# Mutating a minibinder against a GFA family protein

The target is a GFA family protein from an Acidimicrobiales bacterium.

Target sequence: MTARIDMTSRYRRIVRTMTTATTGHCLCGDVSYRADGPIADVLHCHCEPCRRATGNFVAAARTARSTMTIQGEEHLRWHDLGFSQYGFCANCGSHLFWVAADRPDLYSLQLGCVDDAAGMDLAGVWFADDSQNHNVLPADVPHFSGNDAGA

Starting binder sequence: QSLLEQFLDLALYSKNNSNKLSLPQKSFAQKLFDLFAVIVAILLKYLENEEDEEFDEEISEEDQEKMLKMIEEFQKENKKQYDEVMEMMKKQ

Predicted starting complex, target first:
Amino acid sequence: MTARIDMTSRYRRIVRTMTTATTGHCLCGDVSYRADGPIADVLHCHCEPCRRATGNFVAAARTARSTMTIQGEEHLRWHDLGFSQYGFCANCGSHLFWVAADRPDLYSLQLGCVDDAAGMDLAGVWFADDSQNHNVLPADVPHFSGNDAGA
Amino acid sequence: QSLLEQFLDLALYSKNNSNKLSLPQKSFAQKLFDLFAVIVAILLKYLENEEDEEFDEEISEEDQEKMLKMIEEFQKENKKQYDEVMEMMKKQ
């Protein structure tokens, strides 16, 4: 008996189909990254911390940290909320990342710093009830009063 | 079909058929993709050539056990939606 998983060419193609290289950089260019793994669909978060940190709301998509290479990490700073943290450029203030404290293996890429967001589609809106009145929320995705209500 | 293969099929189905998913199933799909990202990150360690039809190296027993354990735990925590979307996929 073999201990290995037998993966056919079909499943290798599935892995490739659901991955693309994604790059991003802050406004000044001091921090940049490449992510070689799959990127989840985009979520908008209208919670008060996200609003104050970025000027309106956070748009972000998760990927595995282990597939990322970050350049200029010495310019990257983190603001800790306890349950999570924001990663931003110390020079220009651009927000690149959000990371939940209980999932340091998953980085949320903030879309404002993504170079090419083609194929990164909106899947939902978190903390929709906290959105400011001037926002028109997308109608064709689920809205949650908090983060992802679960099933 | 192995548990890993079934999981990968489920992830692909959920991505391609998001418009057919209920609100709880869409929430499930986001958790599914969080795990999918981690599983694929492990699998990518074993792919060296873009044109290969098979993995270049054998997946270590440690990584196989790690992936299967994560999928099993996910199934337990999300059993209702996992079973529902699996049934939807099988009827396609």
């Amino acid at each position: 008996m073999t201990a290995r998983i037998d993966m056919t060419s079909r499943y290798r193609r599935i892995v490739r189909t659901m991955t693309t290289a994604t790059t991003g950089h802050c406004l000044c260019g001091d921090v940049s990254y490449r992510a070689d793994g799959p990127i989840a669909d985009v979520l908008h978060c209208h919670c008060e911390p996200c609003r104050r940190a970025t000027g309106n709301f956070v748009a972000a998509a998760r990927t595995a940290r282990s597939t990322m290479t970050i350049q200029g990490e010495e310019h990257l700073r983190w603001h800790d909320l306890g349950f999570s943290q924001y990663g931003f450029c110390a020079n220009c203030g651009s927000h690149l990342f959000w990371v939940a404290a209980d999932r340091p293996d998953l980085y949320s890429l903030q879309l404002g710093c993504v170079d090419d967001a083609a194929g990164m589609d909106l899947a939902g809106v978190w903390f929709a009830d906290d959105s400011q009145n001037h926002n028109v929320l997308p109608a064709d995705v689920p809205h949650f009063s908090g983060n992802d209500a679960g099933a | 079909q192995s548990l890993l293969e079934q999981f990968l099929d489920l992830a692909l189905y959920s991505k391609n058929n998001s418009n057919k998913l209920s609100l709880p199933q869409k929430s499930f799909a986001q958790k599914l993709f969080d795990l999918f990202a981690v599983i694929v990150a492990i699998l990518l360690k074993y792919l060296e050539n873009e044109e290969d039809e098979e993995f270049d190296e054998e997946i270590s027993e440690e990584d196989q056990e790690k992936m299967l354990k994560m999928i099993e735990e996910f199934q337990k925590e999300n059993k209702k939606q996992y079973d529902e979307v699996m049934e939807m996929m099988k009827k396609q």

All structures and outcomes here are computed predictions, not measurements.

## 1. N49G/E51D

Both mutations sit in the binder's long loop, where the N49 backbone hydrogen-bonds to target R12 and E51 has no lasting contact. N49G/E51D leaves the binder's predicted hold on the target about as it was. G49 loses the hydrogen bond, which seems dispensable, and D51 only grazes target R16. The starting sequence remains the working design.

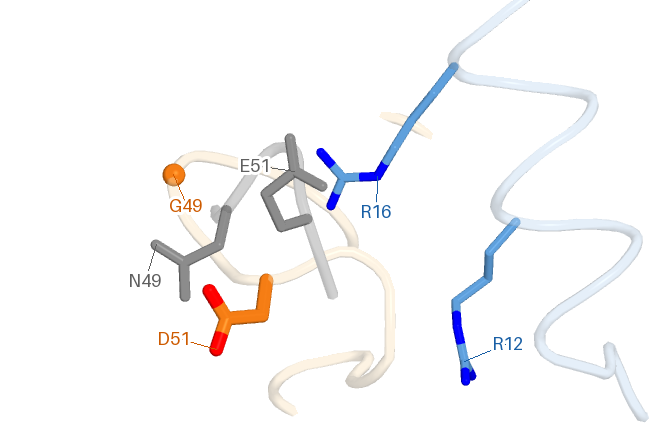
N49G/E51D near target R12 and R16, with old side chains gray, new ones orange and target residues blue. The close-ups each come from a single predicted structure, whose polar contacts are dashed; a bond that most other predictions lack is treated as absent in the text.

## 2. K26A

Binder K26, in helix 2, rests against target P142. From what the model says, K26A likely enhances binding, and it enters the working design. A26 still meets P142, and binder Q30 gains a contact with target W126. A methyl group may suit the nonpolar proline ring better than a long, charged side chain, letting the helix settle.

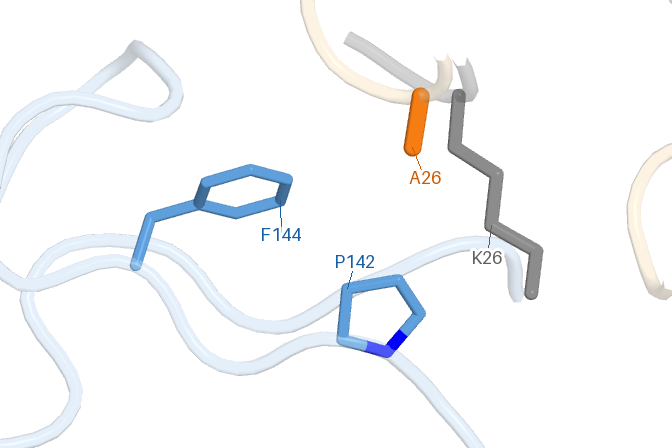
K26A beside target P142 and F144.

## 3. E50D

In the binder's loop, E50 brushes target R16. Grafting E50D onto the working design leaves its modelled grip essentially unchanged, so the mutation is dropped. D50 has the same charge and the same faint contact, which probably contributes little at either length.

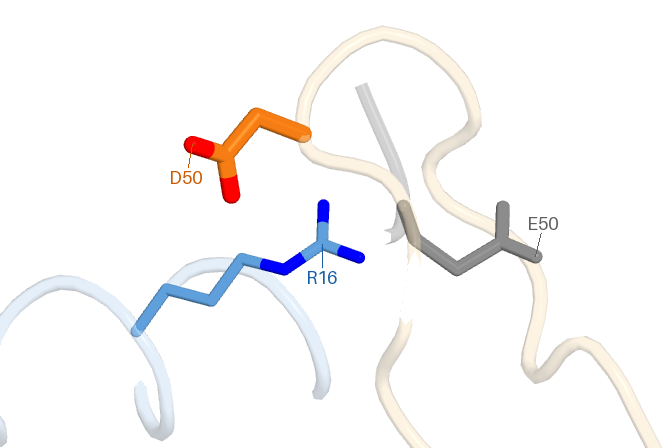
E50D beside target R16.

## 4. E5W

Binder E5, in helix 1, hydrogen-bonds to the backbone of target T8 and lies against target Y11. With E5W, predicted affinity falls, and E5 stays. W5 contacts target M7 and Y11 but gives up the T8 bond. Binder Q1 also loses its bond to Y11, and binder L4 parts from M7. The bulky indole may unsettle how this end of the helix sits.

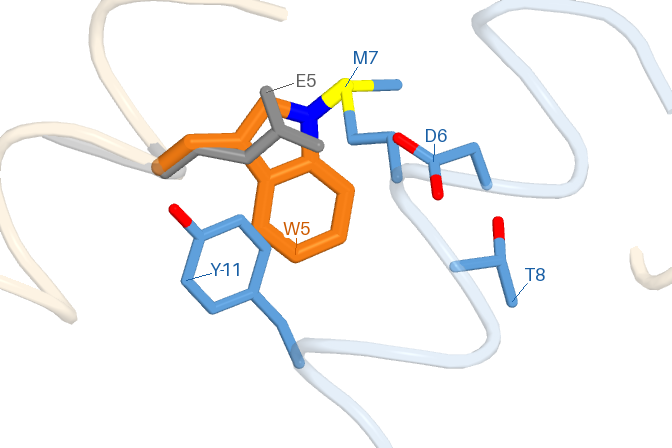
E5W among target D6, M7, T8 and Y11.

## 5. E53V

Binder loop residue E53 forms a salt bridge with target R13. E53V leaves the computed hold much as it is in the working design and is not kept. V53 cannot pair with the arginine and only skims target R12. A salt bridge on a flexible loop may be worth little, since water competes for both charges.

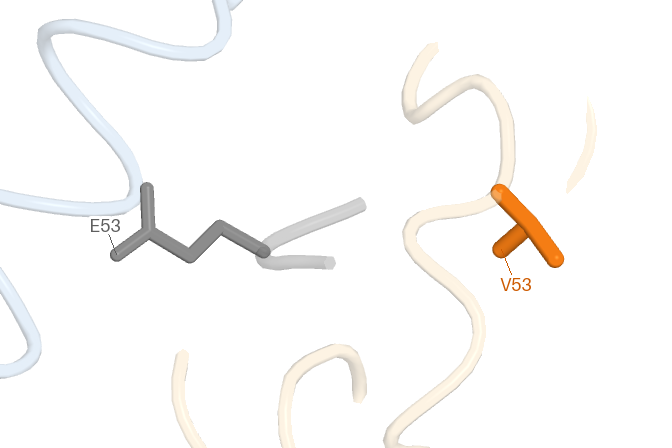
E53V, with the earlier binder overlaid on the new pose and no target residue near enough to draw.

## 6. F33L

On binder helix 2, F33 lies against target M18 and A40. According to the model, F33L likely has little effect on binding, and F33 is retained. L33 leaves M18 and makes only glancing contact with target A40 and D41. The full reach of the aromatic ring appears unnecessary.

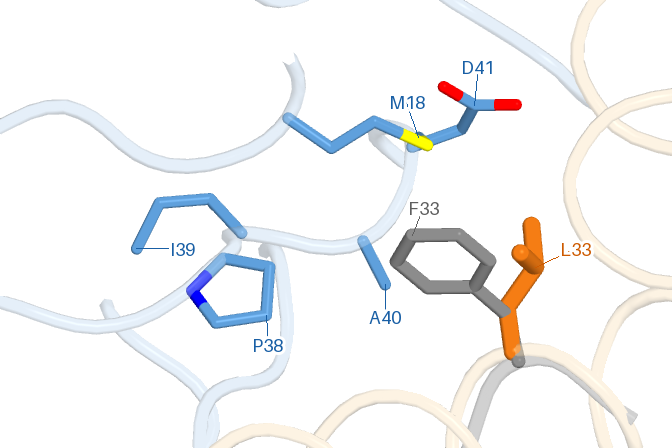
F33L near target M18, P38, I39, A40 and D41.

## 7. Q30W/E50Y

Binder Q30, in helix 2, sits against target L43 and W126, while binder E50 just reaches target R16. Adding Q30W/E50Y to the working design greatly loosens its predicted grip, and both are discarded.

The binder shifts position. W30 now hydrogen-bonds to the backbone of target P38 and contacts target P38, T63, A64 and L106, while Y50 meets target Y11. Binder Q1 and D9 lose their hydrogen bonds to Y11, and binder L4 leaves target M7. Accommodating the new rings may pull helix 1 out of place, though their effects cannot be separated.

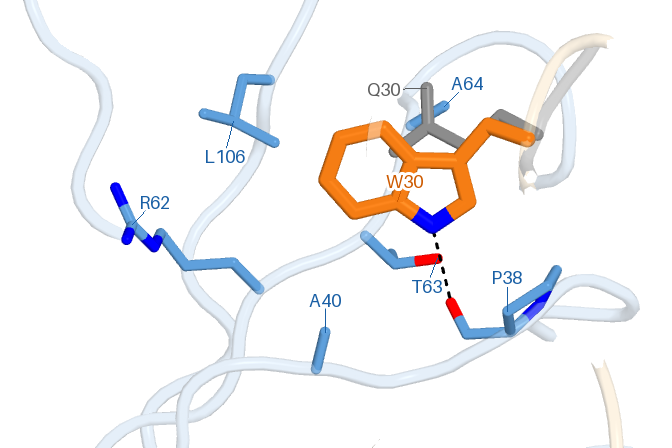
Q30W near target P38, T63, A64 and L106, with the earlier binder overlaid on the new pose.

## 8. L8N/F33W

Binder L8, in helix 1, lightly touches target M7 and V15, and binder F33 contacts target M18 and A40. With L8N/F33W, expected affinity falls sharply, so neither is kept. The binder cannot be placed reliably, which leaves the new contacts unknown. A polar amide facing a hydrophobic patch, an oversized ring at 33, or both could be responsible.

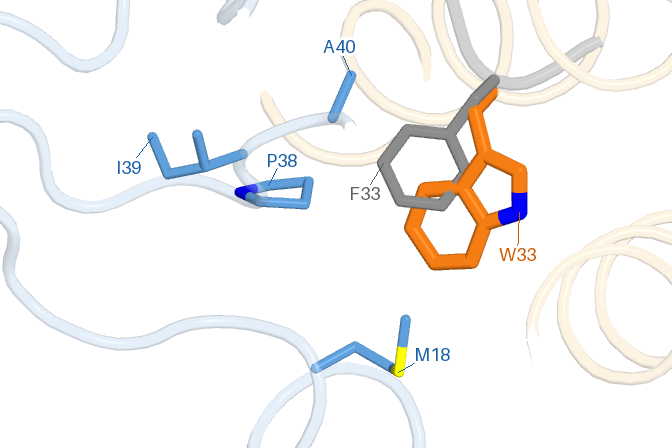
F33W near target M18, P38, I39 and A40, with the variant overlaid on the earlier design's pose.

## 9. E53S

This design puts a small polar side chain in place of binder E53, the loop partner of target R13. E53S leaves the predicted hold about where it was and is set aside. S53 has no persistent target contact. As with valine, the salt bridge seems expendable.

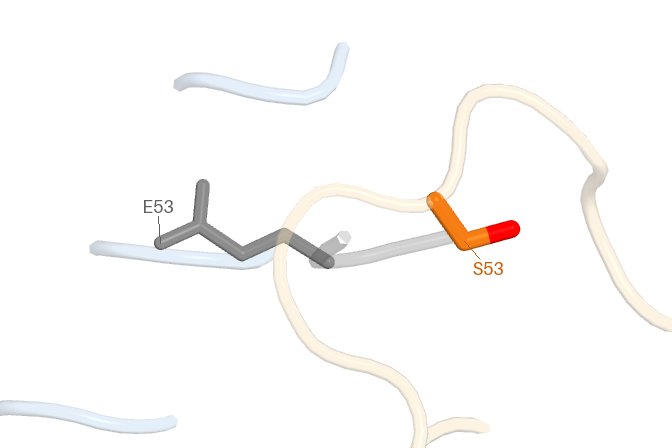
E53S, with the earlier binder superimposed on the new pose and no target residue within drawing range.

## 10. Q1R

At the binder's N-terminus, Q1 hydrogen-bonds to target Y11. The model suggests that Q1R makes little difference to binding, so Q1 remains. R1 sits near target R10, another positive charge. Binder L4 loses target M7, and the binder L47 backbone loses a hydrogen bond to target R16, while binder S27 gains one to the backbone of target D148. These changes may cancel, or each may be minor.

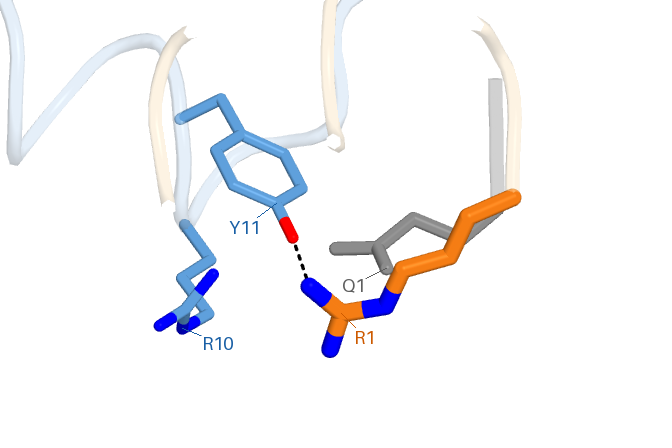
Q1R beside target R10 and Y11.

## 11. P24L/L68M

Binder P24, in helix 2, has no stable target contact, whereas L68, in helix 3, leans on target I5. Grafting P24L/L68M onto the working design loosens its computed grip, and the pair is dropped. L24 still makes no lasting contact, and M68 only grazes I5. Binder L23 loses target P142, and the binder L47 backbone loses its bond to target R16. Proline may help shape the start of helix 2, but neither mutation is tested alone.

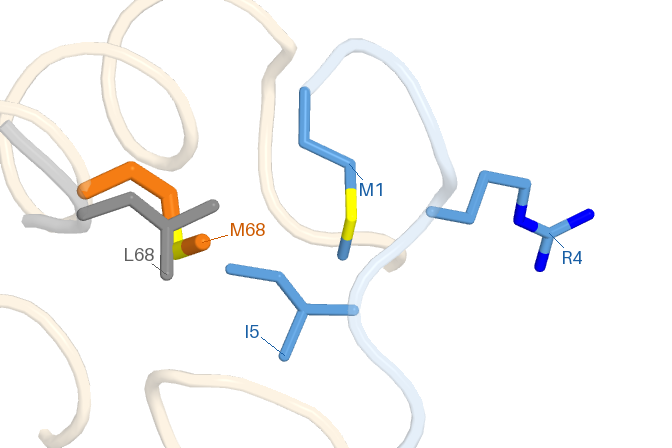
L68M near target M1, R4 and I5.

## 12. E50P

Binder E50, in marginal contact with target R16, becomes a proline. With E50P, predicted affinity stays roughly level, and the working design is unchanged. P50 brushes R16 just as lightly, suggesting that this loop position needs neither a negative charge nor much backbone freedom.

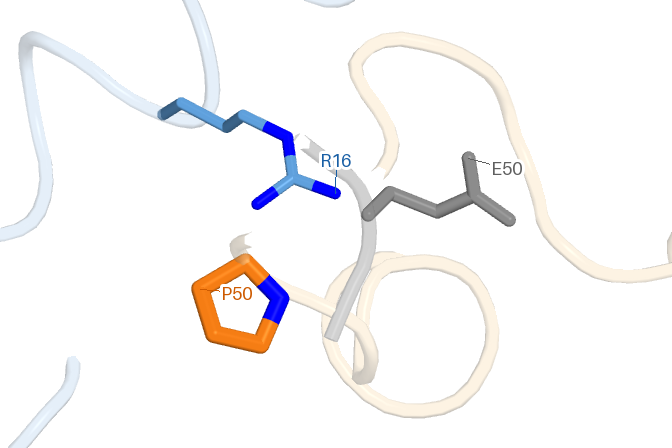
E50P beside target R16.

## 13. L68F

Binder L68, against target I5, becomes aromatic. L68F leaves the modelled hold about the same and is not adopted. F68 has no steady partner, and the bond from the binder L47 backbone to target R16 disappears again. Both contacts appear dispensable, which points tentatively to P24L as the liability in design 11.

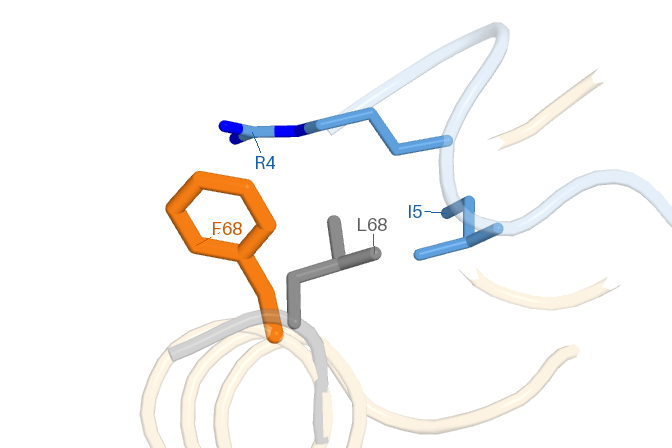
L68F near target R4 and I5.

## 14. E72D

Binder E72, in helix 3, makes no sustained contact with the target. By the model's account, E72D likely has no appreciable effect on binding, and it is left out. D72 is equally unengaged, so shortening the acid probably changes nothing at the interface.

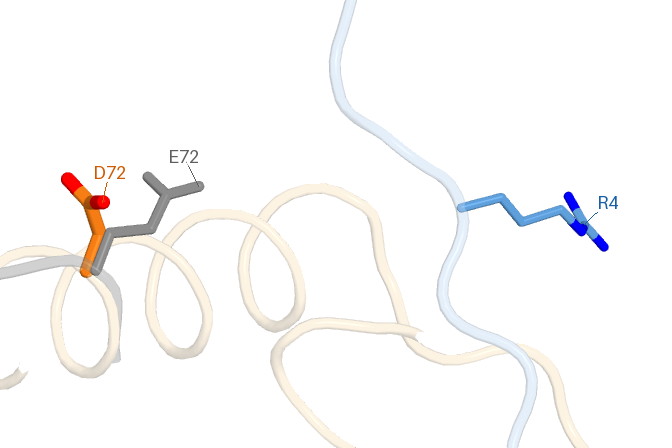
E72D near target R4.

## 15. A37L/Q64E

Binder A37, in helix 2, scarcely reaches target P38 and A64, and binder Q64, in helix 3, rests on target I5. Grafting A37L/Q64E onto the working design improves its predicted grip, and both mutations are carried forward.

L37 nestles among target P38, I39, R62, T63 and L106. E64 keeps the I5 contact and adds a hydrogen bond to that residue's backbone. Leucine plausibly fills a partly hydrophobic hollow that alanine leaves open, while a carboxylate is a good acceptor for a backbone NH. Either or both could supply the gain.

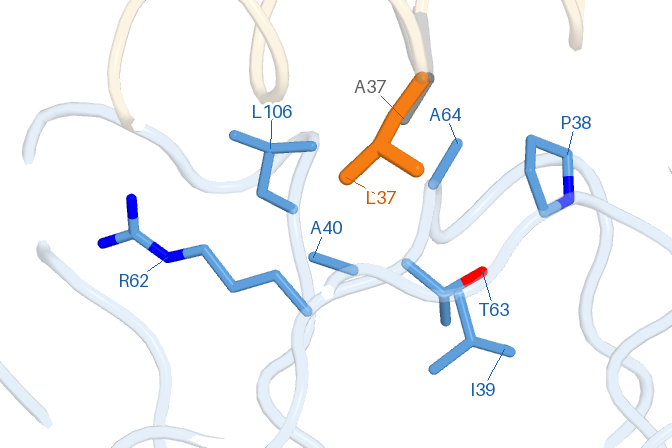
A37L among target P38, I39, R62, T63 and L106.

## 16. L23K

Binder L23, early in helix 2, lies against target P142 and F144. With L23K, computed affinity stays about where it was, so L23 is retained. K23 loses P142, keeps F144 and hydrogen-bonds to the backbone of target H143. Its aliphatic stem may partly stand in for leucine, with the new bond making up the difference.

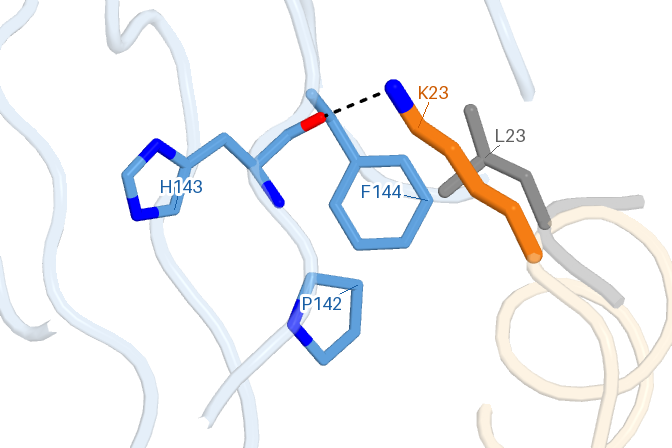
L23K beside target P142, H143 and F144.

## The final design

The best design is number 15, which carries K26A/A37L/Q64E. It is predicted to bind far better than the starting binder, with a confidently modelled interface.

Final sequence: QSLLEQFLDLALYSKNNSNKLSLPQASFAQKLFDLFLVIVAILLKYLENEEDEEFDEEISEEDEEKMLKMIEEFQKENKKQYDEVMEMMKKQ

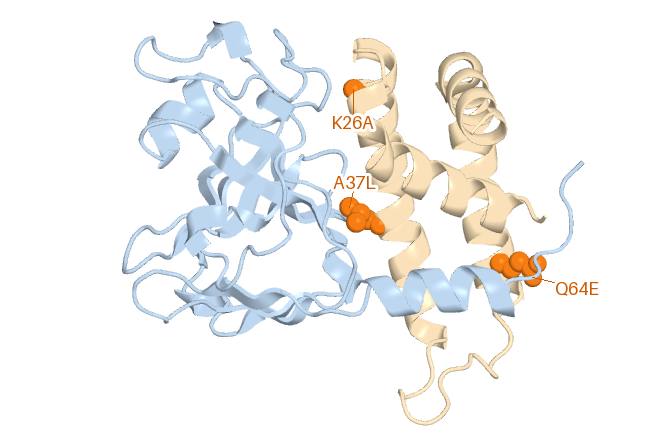
The final complex, with the target pale blue, the binder pale orange and the side chains changed by K26A/A37L/Q64E as orange spheres.

## What this target wants from a binder

The predictions favor a largely hydrophobic interface. On binder helix 2, L37 occupies the patch formed by target P38, I39, R62, T63 and L106, with binder F36 and V40 also covering P38. Small alanine is preferred over lysine at binder position 26. Position 33 accepts phenylalanine or leucine, and position 23 accepts leucine or lysine against target F144.

On binder helix 1, nonpolar L4, L8 and L12 cover target I5, M7, Y11, I14 and M18. On helix 3, E64, favored together with L37, bonds to the target I5 backbone. Binder D9, K15 and D34 form salt bridges with target R10, D41 and R62, respectively, although no mutation tests their value.

The predictions argue against tryptophan at binder position 5 and the pair P24L/L68M, and strongly against Q30W/E50Y and L8N/F33W. Small substitutions in the binder loop at positions 49, 50, 51 and 53 make little difference. Overall, the models favor helix side chains sized to the available space over added bulk or extra polar contacts from the loop.